Substitutions in an antibody Fv against a PadR family regulator

The target is a PadR family transcriptional regulator from Halomarina oriensis, or possibly one domain of it. The site is a largely acidic helical surface and its neighbouring loops.

Target sequence: MNQLTGFQRDLLWTVADIQPAIGQEIKRELEEEGYEVVTHGRFYPNMDELVSAGLVEKHVQVPDLRTNTYTLTDEGHRVLEERKRWEADRANPPAQVTAD

Starting Fv: VH: EVQLQESGPSLVKPSQTLSLTCSVTGDSVTYRRWSWIRKFPGNKLEYMGYIKSFGGQNYHPSLKSRISITRDTSKNQYYLQLNSVTTEDTATYYCASYLLDVWGAGTTVTVSS VL: DIVLTQSPATLSVTPGDSVSLSCRASQSVGILLHWYQQKSHESPRLLIKYASYLESGIPSRFSGSGSGTDFTLSINSVETEDFGMYFCQQSEESIFTFGGGTKLEIK

In silico complex, binder last:
Amino acid sequence: MNQLTGFQRDLLWTVADIQPAIGQEIKRELEEEGYEVVTHGRFYPNMDELVSAGLVEKHVQVPDLRTNTYTLTDEGHRVLEERKRWEADRANPPAQVTAD
Amino acid sequence: EVQLQESGPSLVKPSQTLSLTCSVTGDSVTYRRWSWIRKFPGNKLEYMGYIKSFGGQNYHPSLKSRISITRDTSKNQYYLQLNSVTTEDTATYYCASYLLDVWGAGTTVTVSS
Amino acid sequence: DIVLTQSPATLSVTPGDSVSLSCRASQSVGILLHWYQQKSHESPRLLIKYASYLESGIPSRFSGSGSGTDFTLSINSVETEDFGMYFCQQSEESIFTFGGGTKLEIK
């Protein structure tokens, strides 16, 4: 639960970026970022795991709507910020000069 | 609530660079994607591009060679720069959230000698 | 690019009439089709998202239908405040496109 697969991490980043968003929008974004096809059978179980882990919140806007929107929870945001710092430390060598 | 407001010049000469600012209140420029849209005379709308919540941009293919969208997180602002403008760039420019649920009031820019 | 074709270009009506505006996409956009109203000297206002979901604060006389390539915005009993431009917009691709608009004007 505290360890995300690569796909789950990409899914979490995508939610954070385009929220509030429906599953179709999130799948489209993943496919534009390099996934060939994100199937129903891959997408929804992994999204449900993120919801169960408390990283993503699923919303039904009205009782008669069938399209769920997804948003990032505070814990989801914290997990991504932690990962961002981890990646930044590796991507920015000590000798690099910033333009600003 | 989230509010967006454009600012910048109303007149730009051909071949110059158009620079606009969008001030965001009620949300952070790092929390989602933010867009620029323009409306030409004759009511044609064009989605120009966006900046992602964690950086990075995506632009309309016809504008890629001359557009830049940047941000300043400390001022909670994001910016449009459009180089080498012509009279065909005369339009009303809007900033908006990526999914276009929130729009600024718009600023009209005329490109003329 | 996904081309959105709106028809008619202009629709002249009397307040109280009911109207339908059409948007056709050059390829399927699923339900990723949204409707906006723009009155003179105002920014666009989101009316309908995801083909049929009424945005909060929009009067119930507005409704949307369709999926895939054919979409309709309906206004039941047009009011004087409804006159203006109406645009559809697709979000199937991450660089969005808009329809050319339908002008709703008083007869």
């Amino acid at each position: 639960m505290n360890q995300l697969t690569g796909f789950q991490r990409d899914l979490l980043w995508t939610v954070a970026d385009i929220q509030p968003a429906i599953g179709q929008e999130i799948k489209r974004e993943l496919e534009e970022e390099g996934y060939e096809v994100v199937t129903h059978g891959r997408f929804y179980p992994n999204m449900d795991e993120l919801v169960s882990a408390g990283l993503v919140e699923k919303h039904v806007q009205v009782p008669d709507l069938r399209t769920n929107t997804y948003t990032l929870t505070d814990e989801g945001h914290r997990v991504l910020e932690e990962r961002k710092r981890w990646e930044a430390d590796r991507a920015n060598p000590p000798a690099q000069v910033t333009a600003d | 609530e989230v509010q967006l407001q454009e600012s910048g010049p109303s007149l730009v000469k051909p071949s110059q660079t158009l620079s606009l600012t969008c001030s965001v209140t009620g949300d952070s420029v790092t929390y989602r994607r933010w867009s620029w849209i323009r409306k030409f005379p004759g009511n044609k709308l064009e989605y120009m591009g966006y900046i992602k919540s964690f950086g990075g941009q995506n632009y309309h293919p016809s504008l890629k060679s001359r557009i830049s969208i940047t941000r300043d997180t400390s001022k909670n602002q994001y910016y449009l720069q459009l180089n080498s403008v012509t009279t065909e760039d005369t339009a009303t420019y809007y900033c908006a959230s990526y999914l276009l649920d929130v729009w600024g009031a718009g600023t009209t820019v005329t490109v003329s000698s | 690019d996904i081309v959105l074709t709106q028809s008619p270009a202009t629709l002249s009506v009397t307040p109280g009439d009911s109207v339908s505006l059409s948007c056709r996409a050059s390829q399927s956009v699923g339900i990723l089709l949204h409707w906006y109203q723009q009155k003179s000297h105002e920014s666009p206002r989101l009316l309908i998202k995801y083909a049929s979901y009424l945005e909060s604060g929009i009067p119930s006389r507005f409704s949307g239908s369709g999926s895939g390539t054919d979409f309709t915005l309906s206004i039941n009993s047009v009011e004087t405040e409804d006159f203006g431009m109406y645009f559809c917009q697709q979000s199937e691709e991450s660089i969005f496109t808009f329809g050319g608009g339908t002008k709703l004007e008083i007869k």

All structures and outcomes here are computed predictions of the interface, and none has been checked by experiment. H: and L: mark the heavy and light chains, and unprefixed residues belong to the target. Numbering runs sequentially along each chain. Each variant is compared with the parent sequence, the best design so far, and only improvements are carried forward.

L:K49Q/L:Y53L is predicted to be harmless but no improvement. In CDR-L2, leucine trades the tyrosine's packing on L65 and T67, and its hydrogen bond to T67, for contact with Q61. New packing by L:I31 on R66 and L:Y50 on T67 may compensate. The framework lysine only grazes Q61, so has little to lose.

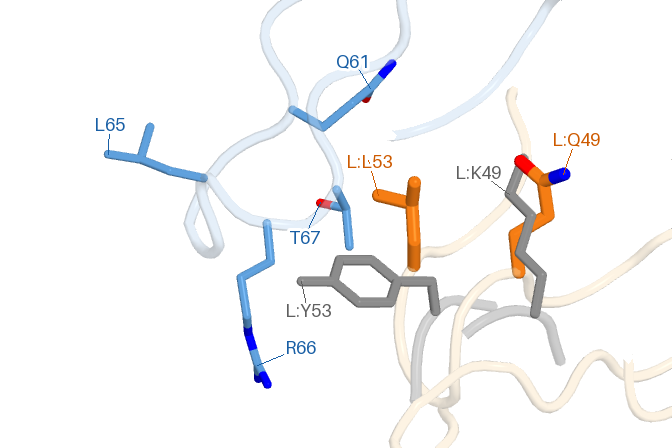
L:K49Q/L:Y53L near Q61, L65 and T67, with old side chains gray, new ones orange and target residues blue. Each close-up shows one of several predicted models, with close polar atoms joined by dashes; the discussion ignores those that don't recur across predictions.

H:R33T/H:S53H is predicted to be harmful. H:R33 in CDR-H1 forms salt bridges with D17 and E29 and lies against I18, whereas the short, neutral threonine only hydrogen-bonds to D17. In CDR-H2, histidine packs against W13 and D17 but loses the serine's side-chain hydrogen bond to D17.

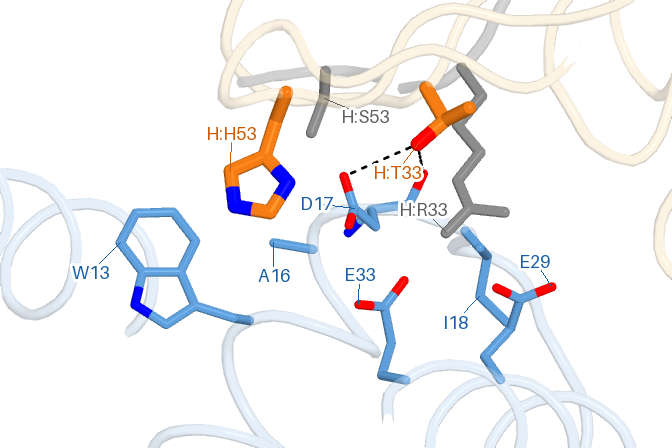
H:R33T/H:S53H with W13, D17, I18 and E29.

For H:R33H/H:S53H, the predicted effect is also harmful. H:H33 keeps the backbone bond to D17 and hydrogen-bonds to E29, while H:H53 contacts W13 and D17. The salt bridges are gone, suggesting that polarity alone does not replace charge.

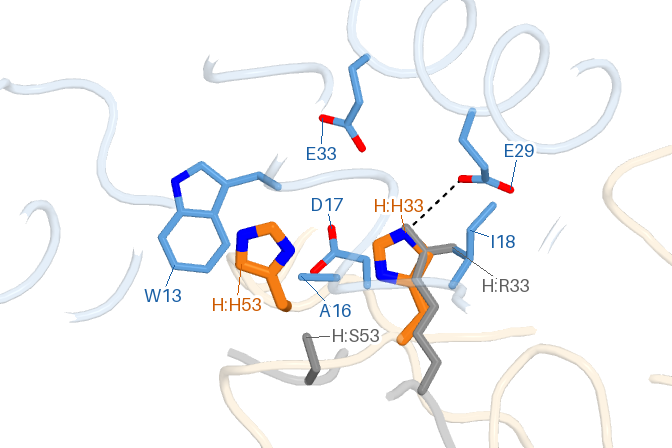
H:R33H/H:S53H beside W13, D17 and E29.

H:R33L/L:F96W is predicted to be very harmful, and the Fv cannot be placed reliably. Leucine cannot pair with D17 and E29 as arginine does, which is a plausible cause. The bulkier tryptophan, at a CDR-L3 position with no regular target contact, may also contribute.

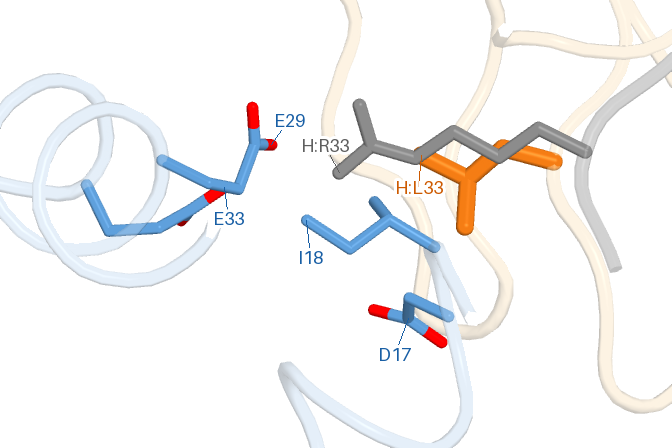
H:R33L with D17, I18 and E29.

The conservative pair H:R33K/L:I31V is predicted to be harmful. Lysine retains the salt bridge to E29 but not to D17, perhaps because spanning both takes arginine's broad guanidinium group. The CDR-L1 valine, like the isoleucine, only brushes the target.

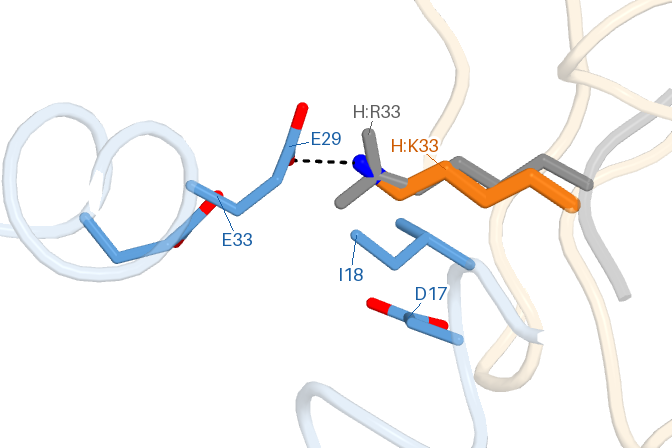
H:R33K near D17, I18 and E29.

H:Y31W/H:L99N/L:Y50K/L:S94R comes out as harmful in the prediction. H:W31 gains packing on W13, L80 and E81, H:N99 bonds to the Q19 backbone, and L:R94 forms a salt bridge with E32. The losses apparently weigh more: L:K50 lacks the tyrosine's packing and hydrogen bond with E25, and H:R33 loses its backbone bond to D17.

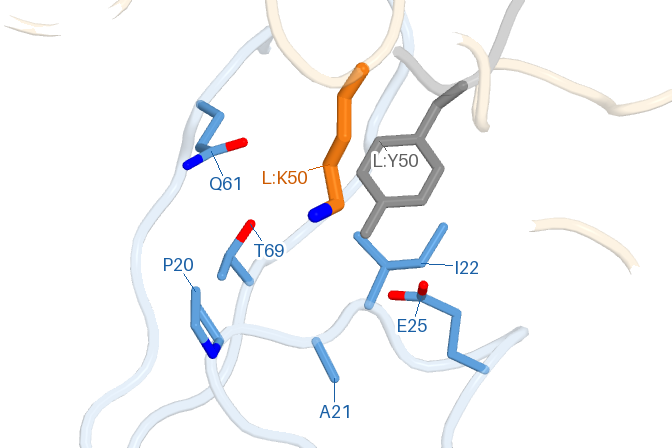
L:Y50K with P20, I22 and E25.

H:R32Y/H:F54I/L:L32V/L:E93Y is predicted to be very harmful. In the parent sequence, H:F54 rests on W13 and L:L32 on E25, while the other two make glancing contacts. No dependable model of the complex emerges, so the cause is unresolved.

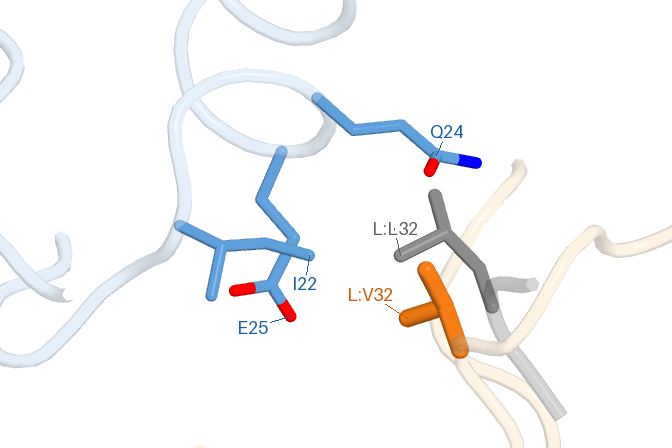
L:L32V beside I22, Q24 and E25.

A harmful effect is predicted for L:G30F/L:S94F. L:F30 reaches Q24, where glycine has no stable contact, but L:F94 gives up the serine's hydrogen bond to E32 and finds no replacement. A nonpolar ring is probably a poor partner for that carboxylate.

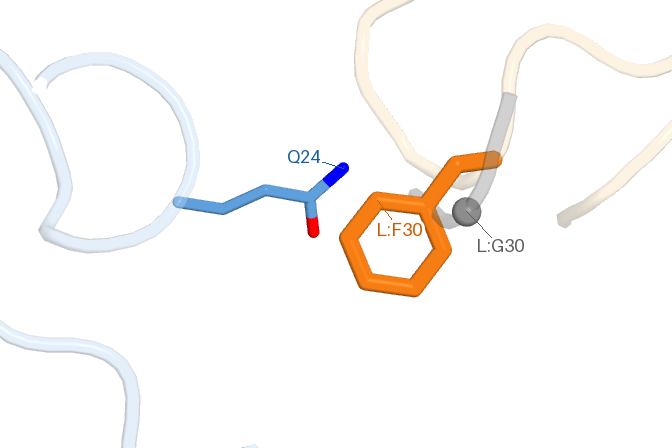
L:G30F next to Q24.

H:Y98L/L:Y50S/L:S94N/L:F96M is predicted to be harmful. Shrinking the tyrosines removes the packing of H:Y98 on I18 and the hold of L:Y50 on I22 and E25. L:N94 lacks the hydrogen bond to E32, and L:M96 remains disengaged. Any of these losses could matter.

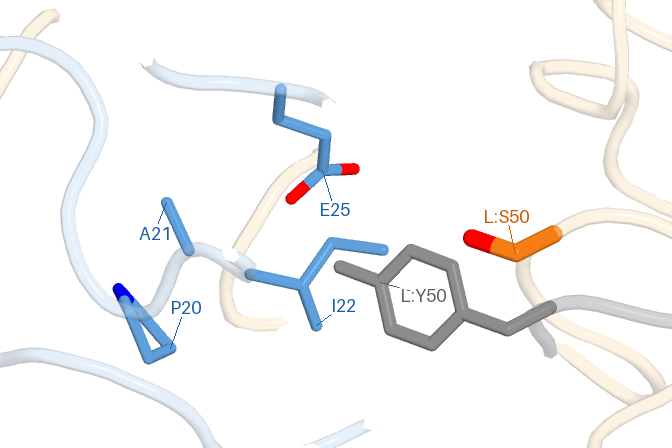
L:Y50S with I22 and E25.

With H:S53R/L:Y50D, the predicted effect is very harmful and the binding mode becomes uncertain. Arginine may be too large for the spot where serine bonds to D17, and aspartate would put negative charge near E25, the tyrosine's partner.

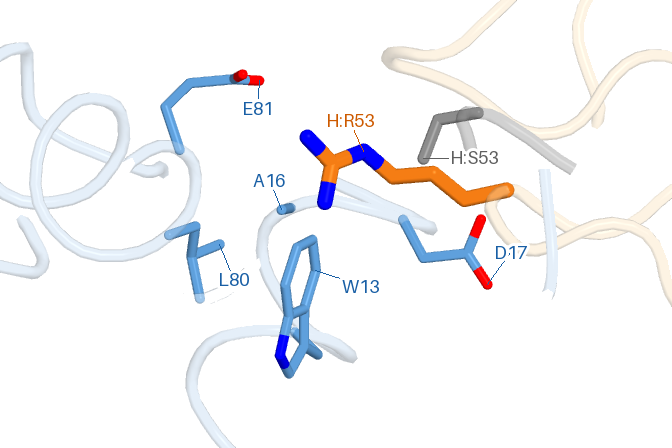
H:S53R among W13, D17 and E81.

H:R32Y/L:Y50K/L:Y53T/L:E92L is predicted to be very harmful, with no trustworthy arrangement of the complex. Both CDR-L2 tyrosines, which cover I22, E25, L65 and T67, are removed. That is a likely cost, but it cannot be separated from the other substitutions.

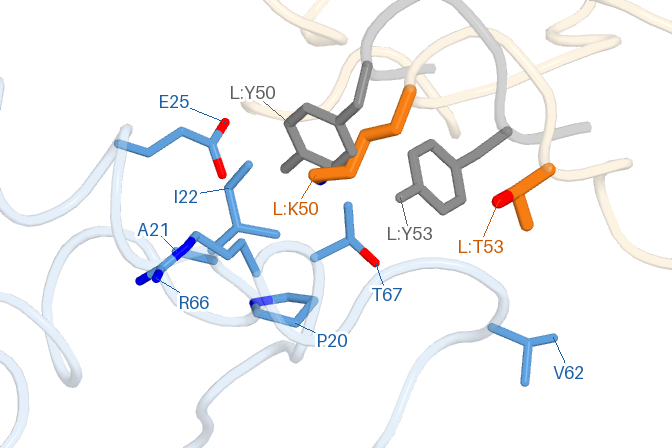
L:Y50K/L:Y53T near I22, E25 and T67.

The prediction for H:F54E/L:Y50M is very harmful, and the new contacts cannot be established. Glutamate puts a charge where phenylalanine meets W13, while methionine has no hydroxyl to replace the tyrosine's bond to E25. Either could be responsible.

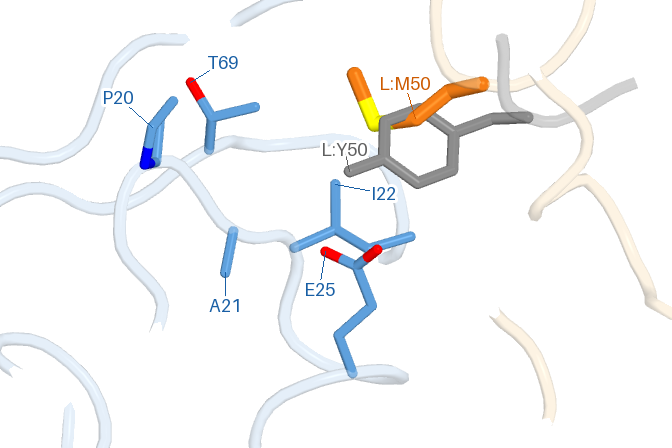
L:Y50M with I22, E25 and T69.

H:Y98F/L:Y50L is likewise predicted to be very harmful, leaving the Fv without a clear position. H:F98 retains a ring that could cover I18, whereas L:L50 loses both ring and hydroxyl beside I22 and E25. Suspicion falls on the light-chain change, though it is not isolated.

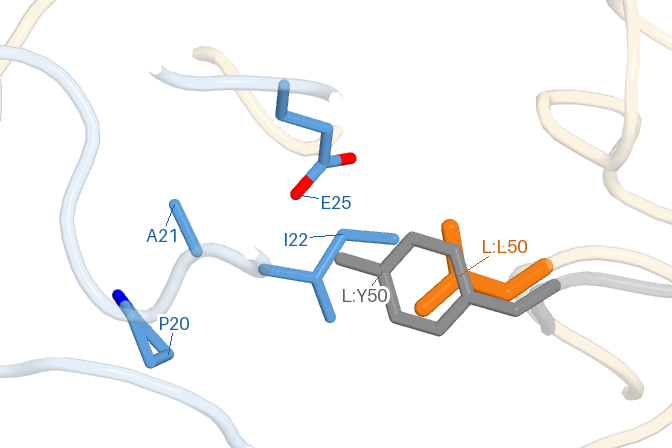
L:Y50L beside P20, I22 and E25.

H:L99A/H:D101N, in CDR-H3, is predicted to be helpful and becomes the parent sequence. Alanine packs against P20, which leucine only skims, and asparagine now lightly touches it too. The smaller side chain and the removal of a negative charge may let the loop settle closer to this acidic surface. The gain comes despite H:R71 approaching the like-charged K84.

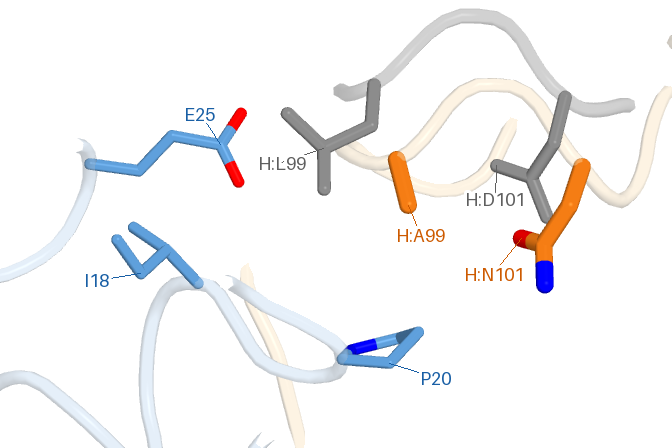
H:L99A/H:D101N with I18, P20 and E25.

H:F54V/L:S94W is predicted to be harmless, leaving the parent sequence unchanged. Valine keeps the phenylalanine's contact with W13 but not L80. Tryptophan makes no lasting contact, but the serine now only grazes E29 and E32, so there is probably little to lose.

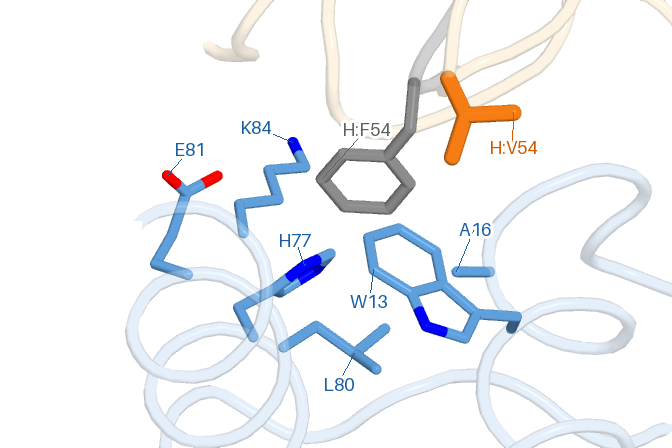
H:F54V near W13 and L80.

A helpful effect is predicted for H:F54S/L:S94R, and both substitutions are kept. L:R94 turns a marginal contact into packing and a salt bridge with E32, a good match of charge. H:S54 leaves W13 and L80, but H:S53 now packs against D17, H:N101 against P20, and H:R71 is no longer close to K84. Either substitution may supply the gain.

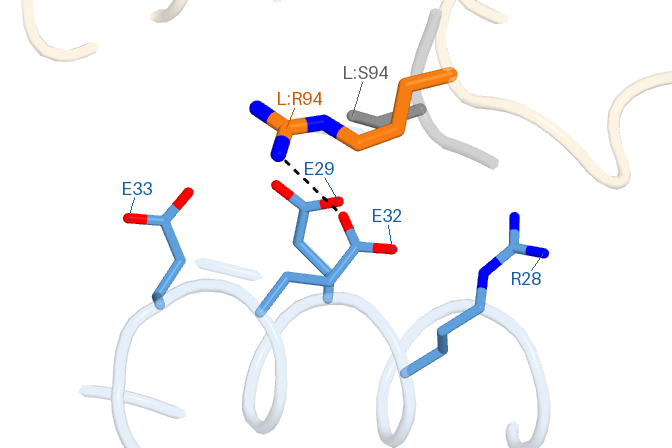
L:S94R with R28, E29, E32 and E33.

H:S53G/L:E92Q is predicted to be very harmful. Glycine loses the serine's hydrogen bonds and packing with D17. Glutamine keeps the backbone bond to R28 but, being neutral, loses the glutamate's salt bridge. Both chains thus give up a polar anchor, which probably explains the size of the effect.

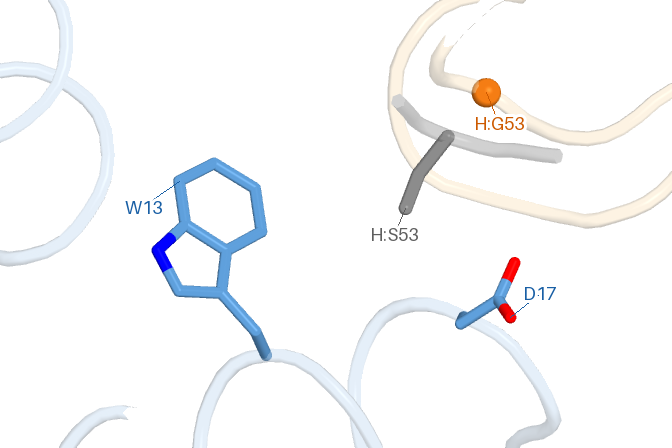
H:S53G beside W13 and D17.

H:Y31S/H:N58K/L:G30D/L:Y53V is predicted to be helpful and is carried forward. Unlike glycine, L:D30 hydrogen-bonds to Q24 and forms a salt bridge with R66, against which L:I31 now packs. L:V53 still covers Q61 and T67 without the tyrosine's hydrogen bond. H:S31 gives up packing on H77 and E81 and a bond to E81, and heavy position 58 has no stable contact before or after. The aspartate is the likeliest source of the gain, though it is not tested alone.

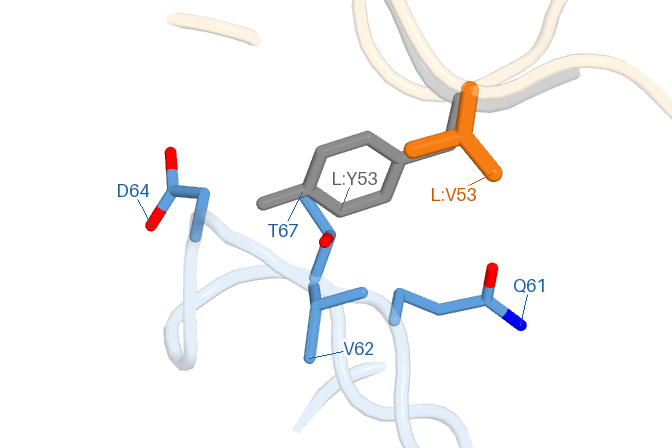
L:Y53V near Q61 and T67.

This variant is the best overall, with a predicted interface far better than that of the starting Fv. It carries H:Y31S/H:F54S/H:N58K/H:L99A/H:D101N and L:G30D/L:Y53V/L:S94R.

Final Fv: VH: EVQLQESGPSLVKPSQTLSLTCSVTGDSVTSRRWSWIRKFPGNKLEYMGYIKSSGGQKYHPSLKSRISITRDTSKNQYYLQLNSVTTEDTATYYCASYALNVWGAGTTVTVSS VL: DIVLTQSPATLSVTPGDSVSLSCRASQSVDILLHWYQQKSHESPRLLIKYASVLESGIPSRFSGSGSGTDFTLSINSVETEDFGMYFCQQSEERIFTFGGGTKLEIK

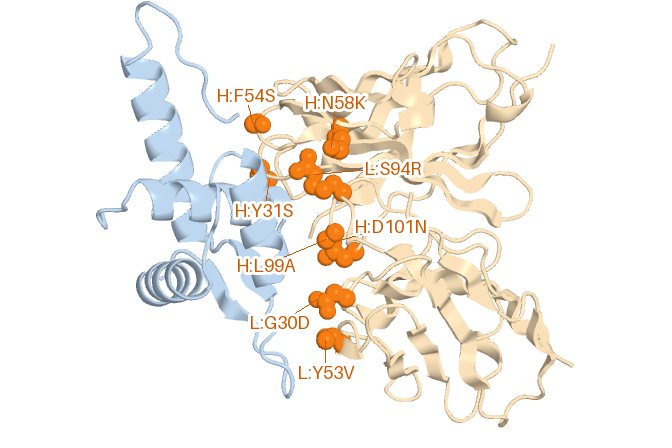
The final complex, with the target pale blue, the binder pale orange and side chains that differ from the start as orange spheres.

The predictions favor a binder that matches the site's charges locally: arginine at H:33 across D17 and E29, lysine at H:52 by E33, arginine at L:94 by E29 and E32, and acidic residues at L:92 and L:30 facing R28 and R66. They also favor serine at H:53 to bond with D17, tyrosine at L:50 against I22 and E25, and a CDR-H3 with tyrosine at H:98 on I18 and compact, neutral residues at H:99 and H:101 on P20. Aromatic rings appear dispensable at H:31, H:54 and L:53.

The changes to avoid are replacements of H:R33, H:S53 or L:Y50, since every variant containing one is predicted to be harmful. The same holds, on thinner evidence, for H:R32, H:Y98 and L:E92. Because substitutions always come in combination here, each single-position preference is an inference.